# Designing a minibinder for a DUF4440 protein

The target is a DUF4440 domain-containing protein from Pseudomonadota.

Target sequence: MKVTDPKNLNKHFNELFRADDLDGMMALYESSAVLCLASGHVLNGSEQIREQMKTLLALRGELTSEHLSCVQRDDLAMLHAKWQFKGSDSAGNAIDIGGYSSKLAKKGEDGAWRYVMDLPVAFRP

Starting binder: MSEKVKELVKLIPEVAQLYKDLKEYIEKKDNGESTDDMDPKVIIDVPPLTKEEQDEKKYTAELNLAKLHRLLYEQMEKDEEEEAKQ

Predicted complex (target, then binder):
């Protein structure tokens, strides 16, 4: 899927997540992308990000997001959303967590927008 | 590895500009002003917000930018220290 409007990146990501499509999800990231976790840890590059996404998919949960803003200037866009994840751990305990996301995306030479960085966030961006 | 982080550090001024654009947009909407004289290169899509939500979003933009700046520069320093040991 080639995303031509940066506002649609999170929607496509969530559709691919629901479809258990790890390769599709990773195709929405630049290979040199960086994911800044809420803990302060930095995942650097597609290999580390892929391992994180694989772990999240293994929970077999439902991921949704609510659009809060998209600000675009030239080939760079910043996306803010409120997300929710509902699922169960391996012991059957309910997982019901939510938060906010801030993501930086860039338009490549092929005209497709891809995530470049998951930015650290305060509470409501 | 440090080269990738250095490249992302170069984006901090651009991210700062995007936060500034968002803040300007929200302030104009909050004041009932037109956004037509904002830089035409800027495209903003923000759902209608309550006054409380507007104030919160302006405040948290500054916190998010400061957090990004600190995190990326700290990572860059760690990478440089590791390179110096090699």
């Amino acid at each position: 899927m080639k995303v031509t409007d940066p506002k649609n990146l999170n929607k496509h990501f969530n559709e691919l997540f629901r479809a258990d499509d790890l390769d599709g999800m990773m195709a929405l990231y630049e290979s040199s992308a960086v994911l800044c976790l809420a803990s302060g840890h930095v995942l650097n590059g597609s290999e580390q990000i892929r391992e994180q996404m694989k772990t999240l998919l293994a929970l077999r949960g439902e991921l949704t997001s609510e659009h809060l803003s998209c600000v675009q200037r030239d080939d760079l866009a910043m996306l803010h959303a409120k997300w929710q994840f509902k699922g169960s751990d391996s012991a059957g305990n309910a997982i019901d967590i939510g938060g906010y996301s801030s993501k930086l995306a860039k338009k490549g030479e092929d005209g497709a927008w891809r995530y470049v960085m998951d930015l650290p966030v305060a509470f409501r961006p | 590895m440090s080269e990738k982080v250095k490249e992302l550090v170069k984006l901090i001024p651009e991210v700062a500009q995007l936060y500034k654009d968002l803040k300007e947009y929200i302030e104009k909407k909050d004041n009932g002003e037109s956004t037509d004289d904002m830089d035409p290169k800027v495209i903003i899509d923000v759902p209608p917000l309550t006054k409380e939500e507007q104030d919160e979003k302006k405040y948290t933009a500054e916190l998010n930018l400061a957090k990004l700046h600190r995190l990326l520069y700290e990572q860059m320093e760690k990478d440089e220290e590791e390179e110096a040991k090699q």

All structures and binding outcomes here are computed predictions, not measurements.

## Variant 1

Q: Binder D39 forms a salt bridge with target R73, while binder E53 has no steady partner. What do D39E and E53K together do to target engagement?

A: Predicted engagement is much weaker, so the starting binder remains the best design so far. Neither new residue keeps a steady contact. The longer glutamate may be misplaced for the salt bridge, though the charge reversal at 53 could also contribute.

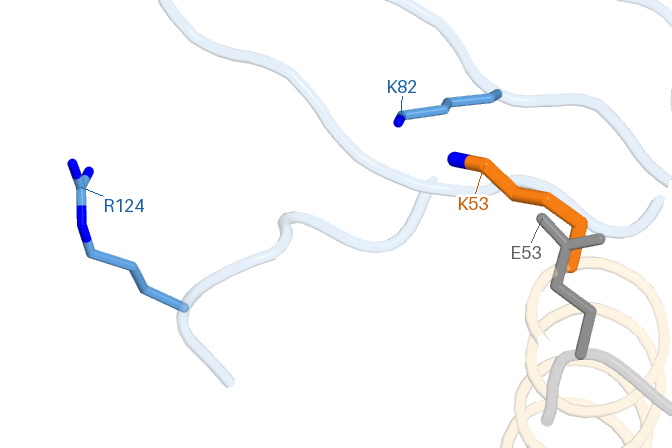
E53K near target K82 and R124, with the old side chain gray, the new one orange and target residues blue. Each close-up shows one of several predicted models, with close polar atoms joined by dashes; the discussion ignores those that don't recur across predictions.

## Variant 2

Q: Binder V42, in a loop, rests against target R73. Would V42Q compromise the hold on the target?

A: Yes, the predicted hold is far weaker, and the mutation is dropped. No reliable binding arrangement emerges. A compact valine may suit this spot, just before the binder's strand, better than a long, polar glutamine.

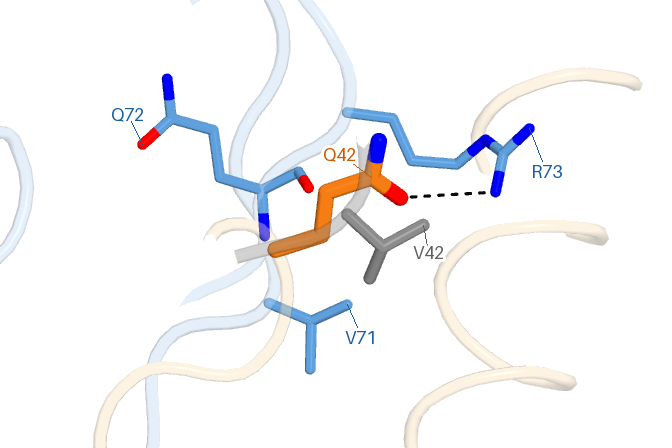
V42Q with target V71, Q72 and R73.

## Variant 3

Q: In the binder's first helix, K4 touches target S32, and L8 touches target V34 and M117. Do K4F and L8N improve or spoil binding?

A: They are predicted to spoil it badly and are discarded. The binder's placement becomes uncertain. Polar asparagine is plausibly a poor partner for valine and methionine, but its effect cannot be separated from the phenylalanine's.

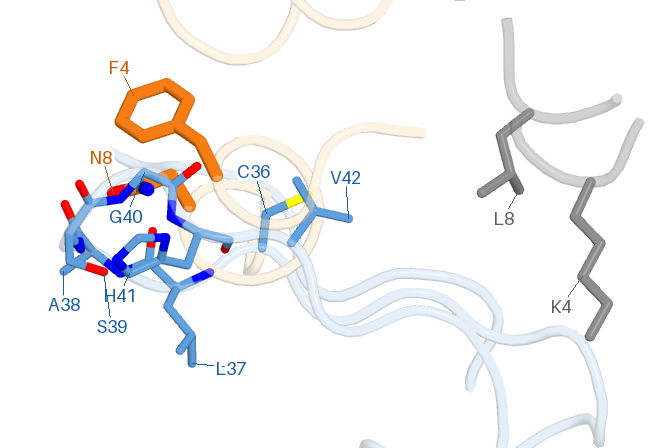
L8N and K4F, overlaid on the earlier pose, with target C36 through V42.

## Variant 4

Q: Binder L11 lies against target L104, and binder L72 against target M117. Is L11V with L72G an upgrade or a downgrade?

A: A predicted downgrade, which is not kept. The binder shifts, V11 has no steady contact, and G72 only grazes target T55, A58 and L59. Shrinking both leucines probably removes useful nonpolar surface, and glycine may also loosen the second helix.

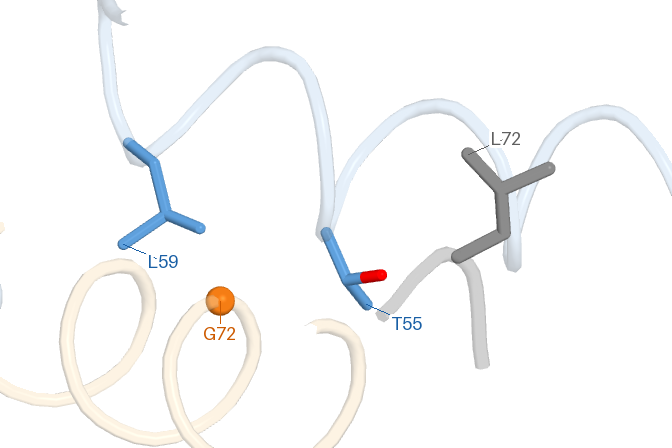
L72G near target T55 and L59, with the old binder overlaid on the new pose.

## Variant 5

Q: Binder L22 contacts target V71, and binder Q75 brushes target V42. Do L22N and Q75R sacrifice binding strength?

A: Yes, a great deal of predicted strength is lost, and neither is retained. With no dependable structure to inspect, one possibility is that asparagine cannot replace leucine's hydrophobic contact with the target valine.

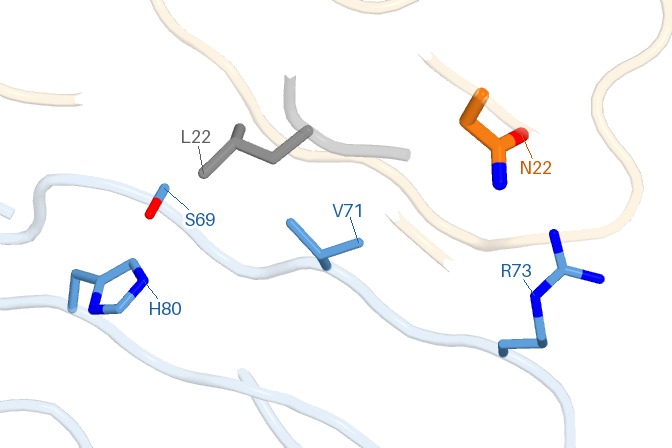
L22N, overlaid on the earlier pose, with target S69, V71, R73 and H80.

## Variant 6

Q: Binder E14 touches target L76, binder L18 nestles among target V71, R73, L76 and M78, and binder L63 meets target A122. How do E14R, L18R and L63F affect engagement?

A: Engagement is predicted to fall sharply, so all are rejected. The complex is not reliably modelled. L18R is a natural suspect, since it brings positive charge to a largely nonpolar patch beside target R73, but it is not tested alone.

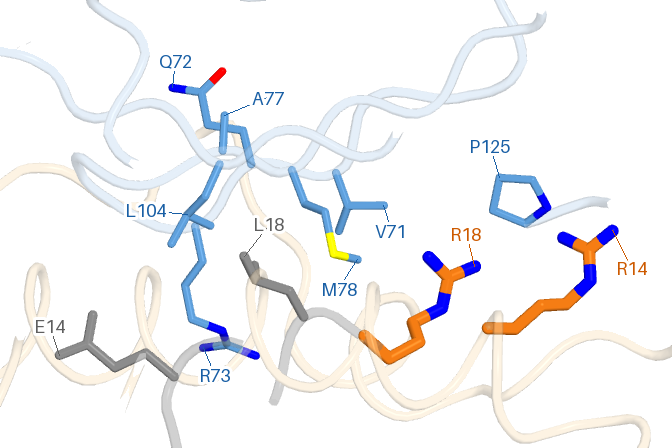
L18R and E14R, overlaid on the earlier pose, with target residues including V71, R73, M78 and L104.

## Variant 7

Q: Binder L18 sits in that same patch, binder E53 has no steady partner, and binder L71 covers target C36, G40 and V42. Would L18R, E53G and L71A compromise the hold?

A: Yes, severely by prediction, and the starting binder stays. Again no trustworthy arrangement appears. The shared L18R strengthens the suspicion about arginine there, although a helix glycine and a shortened side chain at 71 could each do harm too.

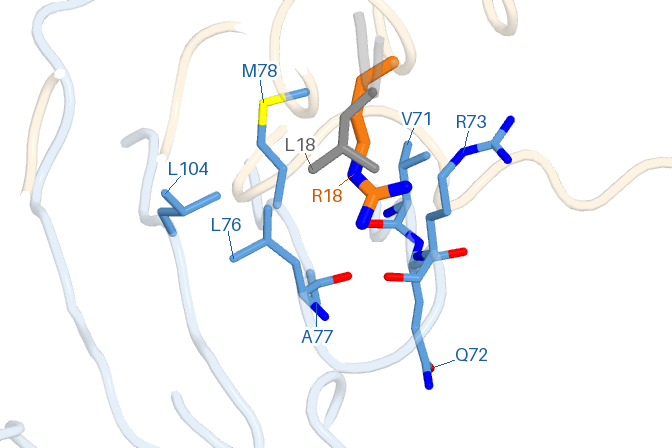
L18R, overlaid on the earlier pose, with target residues including V71, R73, L76 and M78.

## Variant 8

Q: Binder K67 leans on target P120, while binder E53 lacks a steady contact. Do E53D and K67A help or hurt binding?

A: They hurt predicted binding greatly and are set aside. The binder has no well-defined placement. Alanine may be too short to reach the target, and aspartate favors helices less than glutamate does; either could matter.

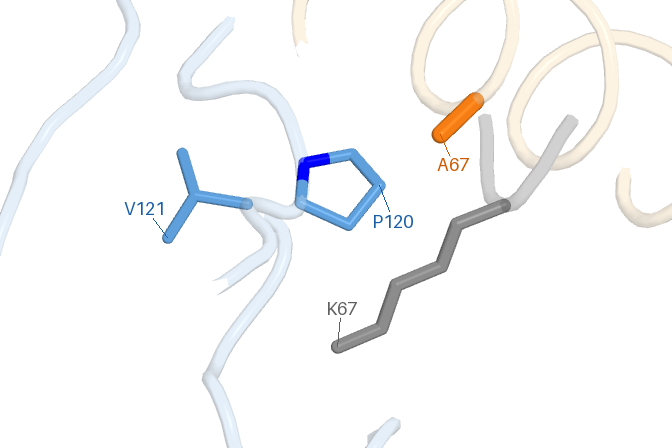
K67A, overlaid on the earlier pose, with target P120 and V121.

## Variant 9

Q: Binder T60, in the second helix, only skims target A122 and R124. Is T60E an upgrade or a downgrade?

A: A large predicted downgrade, so threonine stays. The binding arrangement becomes unreliable, even though glutamate might have paired with target R124. The faint original contacts do not explain so large a loss.

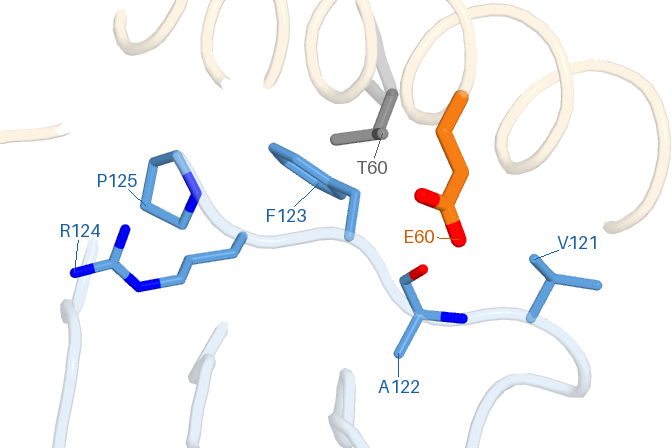
T60E with target V121 through P125.

## Variant 10

Q: Binder V42 touches target R73, and binder E53 has no lasting contact. Do V42I and E53D sacrifice strength?

A: Yes, predicted strength drops steeply, and the pair is dropped. No convincing complex forms in the prediction. Isoleucine and glutamine are both larger than valine, so position 42 may have little spare room. However, E53D also appears in variant 8 and could be responsible.

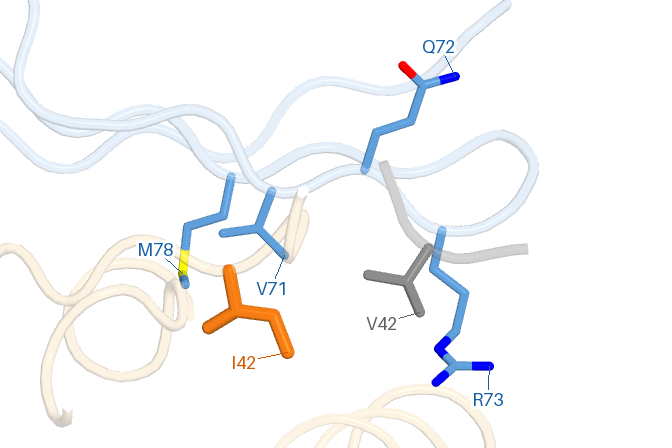
V42I, overlaid on the earlier pose, with target V71, Q72, R73 and M78.

## Variant 11

Q: Binder K4 touches target S32. Binder I43 lies against target Q72 and pairs with it through a backbone hydrogen bond. What do K4S and I43N do to engagement?

A: Predicted engagement is about the same, and the starting binder is retained. S4 adds a hydrogen bond to the backbone of target S32. N43 gives up the packing against target Q72 but keeps the backbone bond, suggesting that strand pairing matters more here than the side chain.

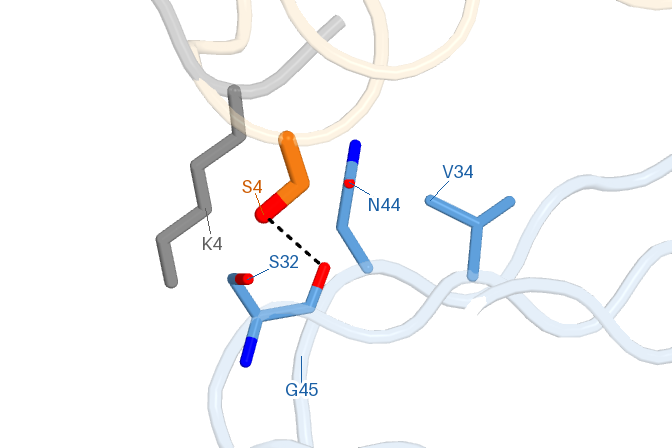
K4S with target S32, V34, N44 and G45.

## Variant 12

Q: Binder N64, in the second helix, hydrogen-bonds to the backbone of target A122. Would N64L compromise the hold?

A: No, the hold is predicted to tighten, and this becomes the best design so far. L64 settles among target M78, S102, L104, M117 and L119. Burying leucine against this mostly hydrophobic face of the target's strands probably outweighs the lost hydrogen bond.

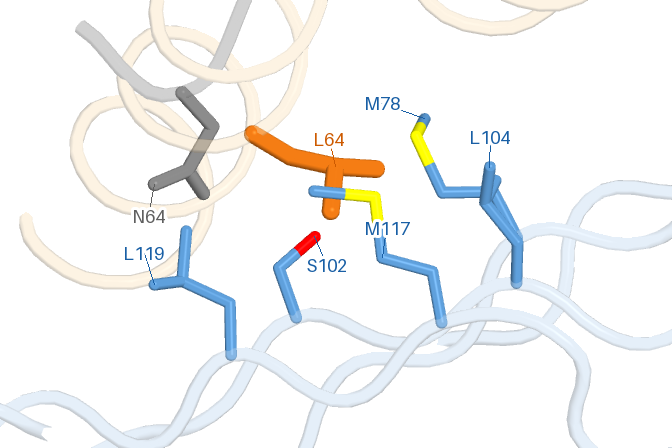
N64L with target M78, S102, L104, M117 and L119, with the old binder overlaid on the new pose.

## Variant 13

Q: In the design carrying N64L, binder L68 contacts target M117. Does L68Y improve or spoil binding?

A: It spoils predicted binding badly, so leucine stays. Y68 still touches target M117, while binder K4 and L8 lose contacts elsewhere. The bulky ring may disturb how the helices sit, but the contacts do not clearly account for the size of the loss.

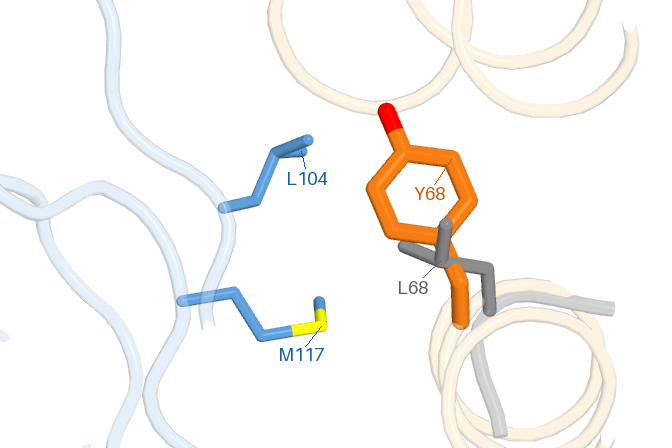
L68Y with target L104 and M117.

## Variant 14

Q: Binder L22 touches target V71, and binder L49 touches target L68. Binder E56 lies against target Y100 and forms a salt bridge with target R124. Are L22K, L49R and E56M together an upgrade or a downgrade?

A: A large predicted downgrade, and none is kept. K22 and M56 still reach target V71 and Y100, respectively. R49 trades its nonpolar contact for a salt bridge with target E66, while the bridge to R124 disappears. As in variant 5, a polar residue at 22 may be costly, though neither variant isolates it.

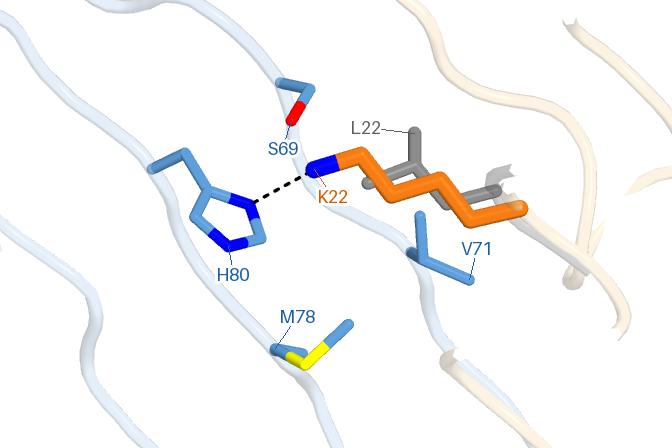
L22K with target S69, V71, M78 and H80.

## Variant 15

Q: In the best design so far, binder A61 contacts target M78 and H80, and binder K67 contacts target C36 and M117. Do A61S and K67Y sacrifice strength?

A: No, predicted strength improves greatly, and both carry forward alongside N64L. S61 hydrogen-bonds to target H80, and Y67 spreads across target C36, V42, M117 and L119. Binder E52 also gains a hydrogen bond to target Y100. A small hydroxyl beside histidine and a broad ring on nonpolar surface both look suitable, but the credit cannot be divided.

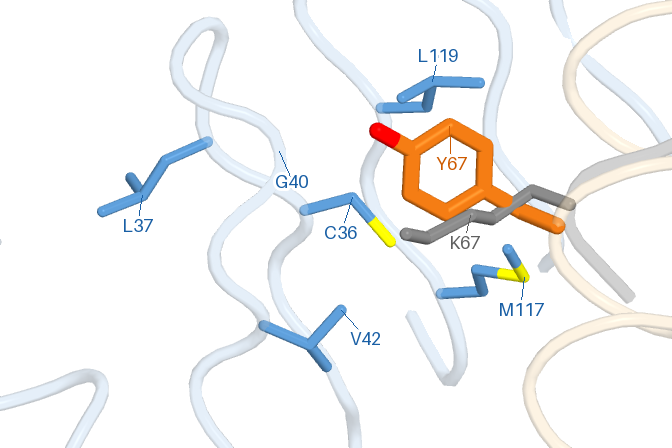
K67Y with target C36, L37, G40, V42, M117 and L119.

## Variant 16

Q: Binder K57 touches target H80, while binder P13 and K58 have no steady target contacts. How do P13E, K57V and K58Y affect engagement?

A: Predicted engagement is stronger, making this the best design so far. V57 contacts target L68 as well as H80, whereas E13 and Y58 find no steady partner. Valine may suit the target leucine, and removing proline may steady the first helix. No mutation's share is isolated.

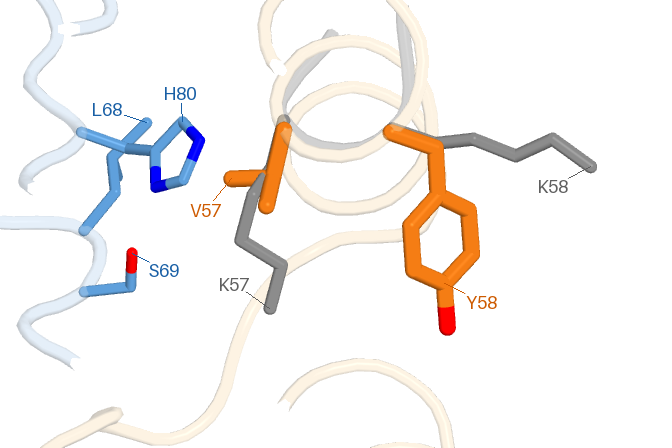
K57V and K58Y with target L68, S69 and H80.

## Variant 17

Q: Binder I43 still touches target Q72 and shares a backbone hydrogen bond with it. Would I43K compromise the hold?

A: Probably not; the predicted hold is about the same, and isoleucine is retained. K43 preserves both interactions. As with asparagine in variant 11, the backbone pairing seems to tolerate a different side chain.

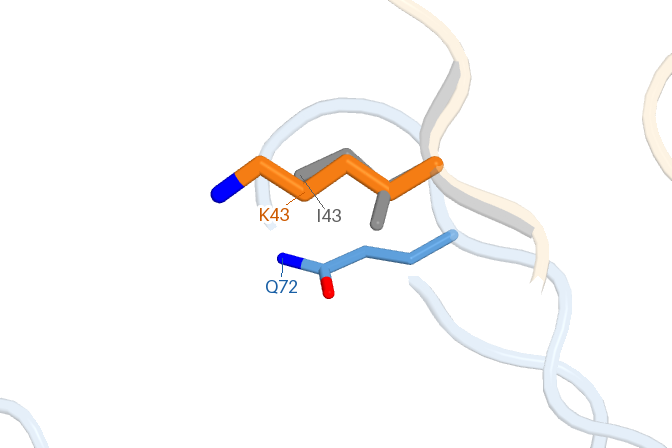
I43K with target Q72.

## The final design

The overall best is variant 16, which carries P13E, K57V, K58Y, A61S, N64L and K67Y. It has a confidently modelled interface and is predicted to bind far better than the starting binder.

Final binder: MSEKVKELVKLIEEVAQLYKDLKEYIEKKDNGESTDDMDPKVIIDVPPLTKEEQDEVYYTSELLLAYLHRLLYEQMEKDEEEEAKQ

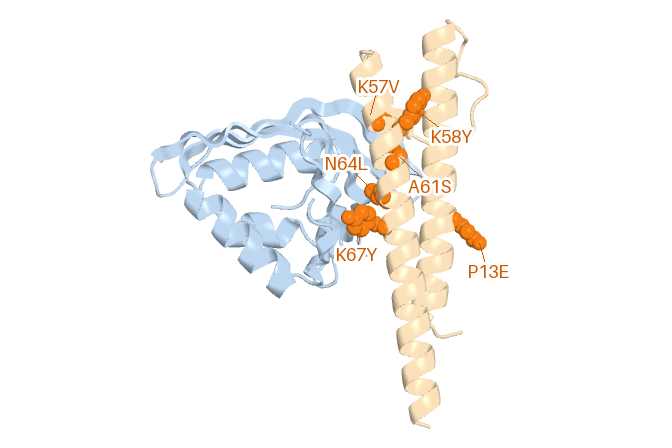
The final complex, with the target pale blue, the binder pale orange and side chains that differ from the start as orange spheres.

## What this target wants

The predictions favor hydrophobic side chains from the binder's second helix against the target's strands. The clearest case is leucine at 64, contacting target L104 and M117 in the final model. Tyrosine at 67, over target C36, V42, M117 and L119, is favored together with serine at 61 beside target H80. Valine at 57, against target L68, is also part of an improved combination.

In the first helix, the modelled interface rests on binder L11, V15, L18, Y19 and L22, which cover target V71, L76, M78 and L104. Binder D21 and D39 supply negative charge for target R73. The binder's strand pairs through its backbone, from position 43 to target Q72 and from D45 to target C70. The side chain at 43 can vary, while D45 also forms a salt bridge with target K7.

The predictions argue most directly against glutamine at binder position 42, glutamate at 60 and tyrosine at 68, each tested alone. Combined mutations also suggest avoiding polar or charged replacements for binder L8, L18 and L22, smaller residues at 11, 71 and 72, and a longer acid at 39.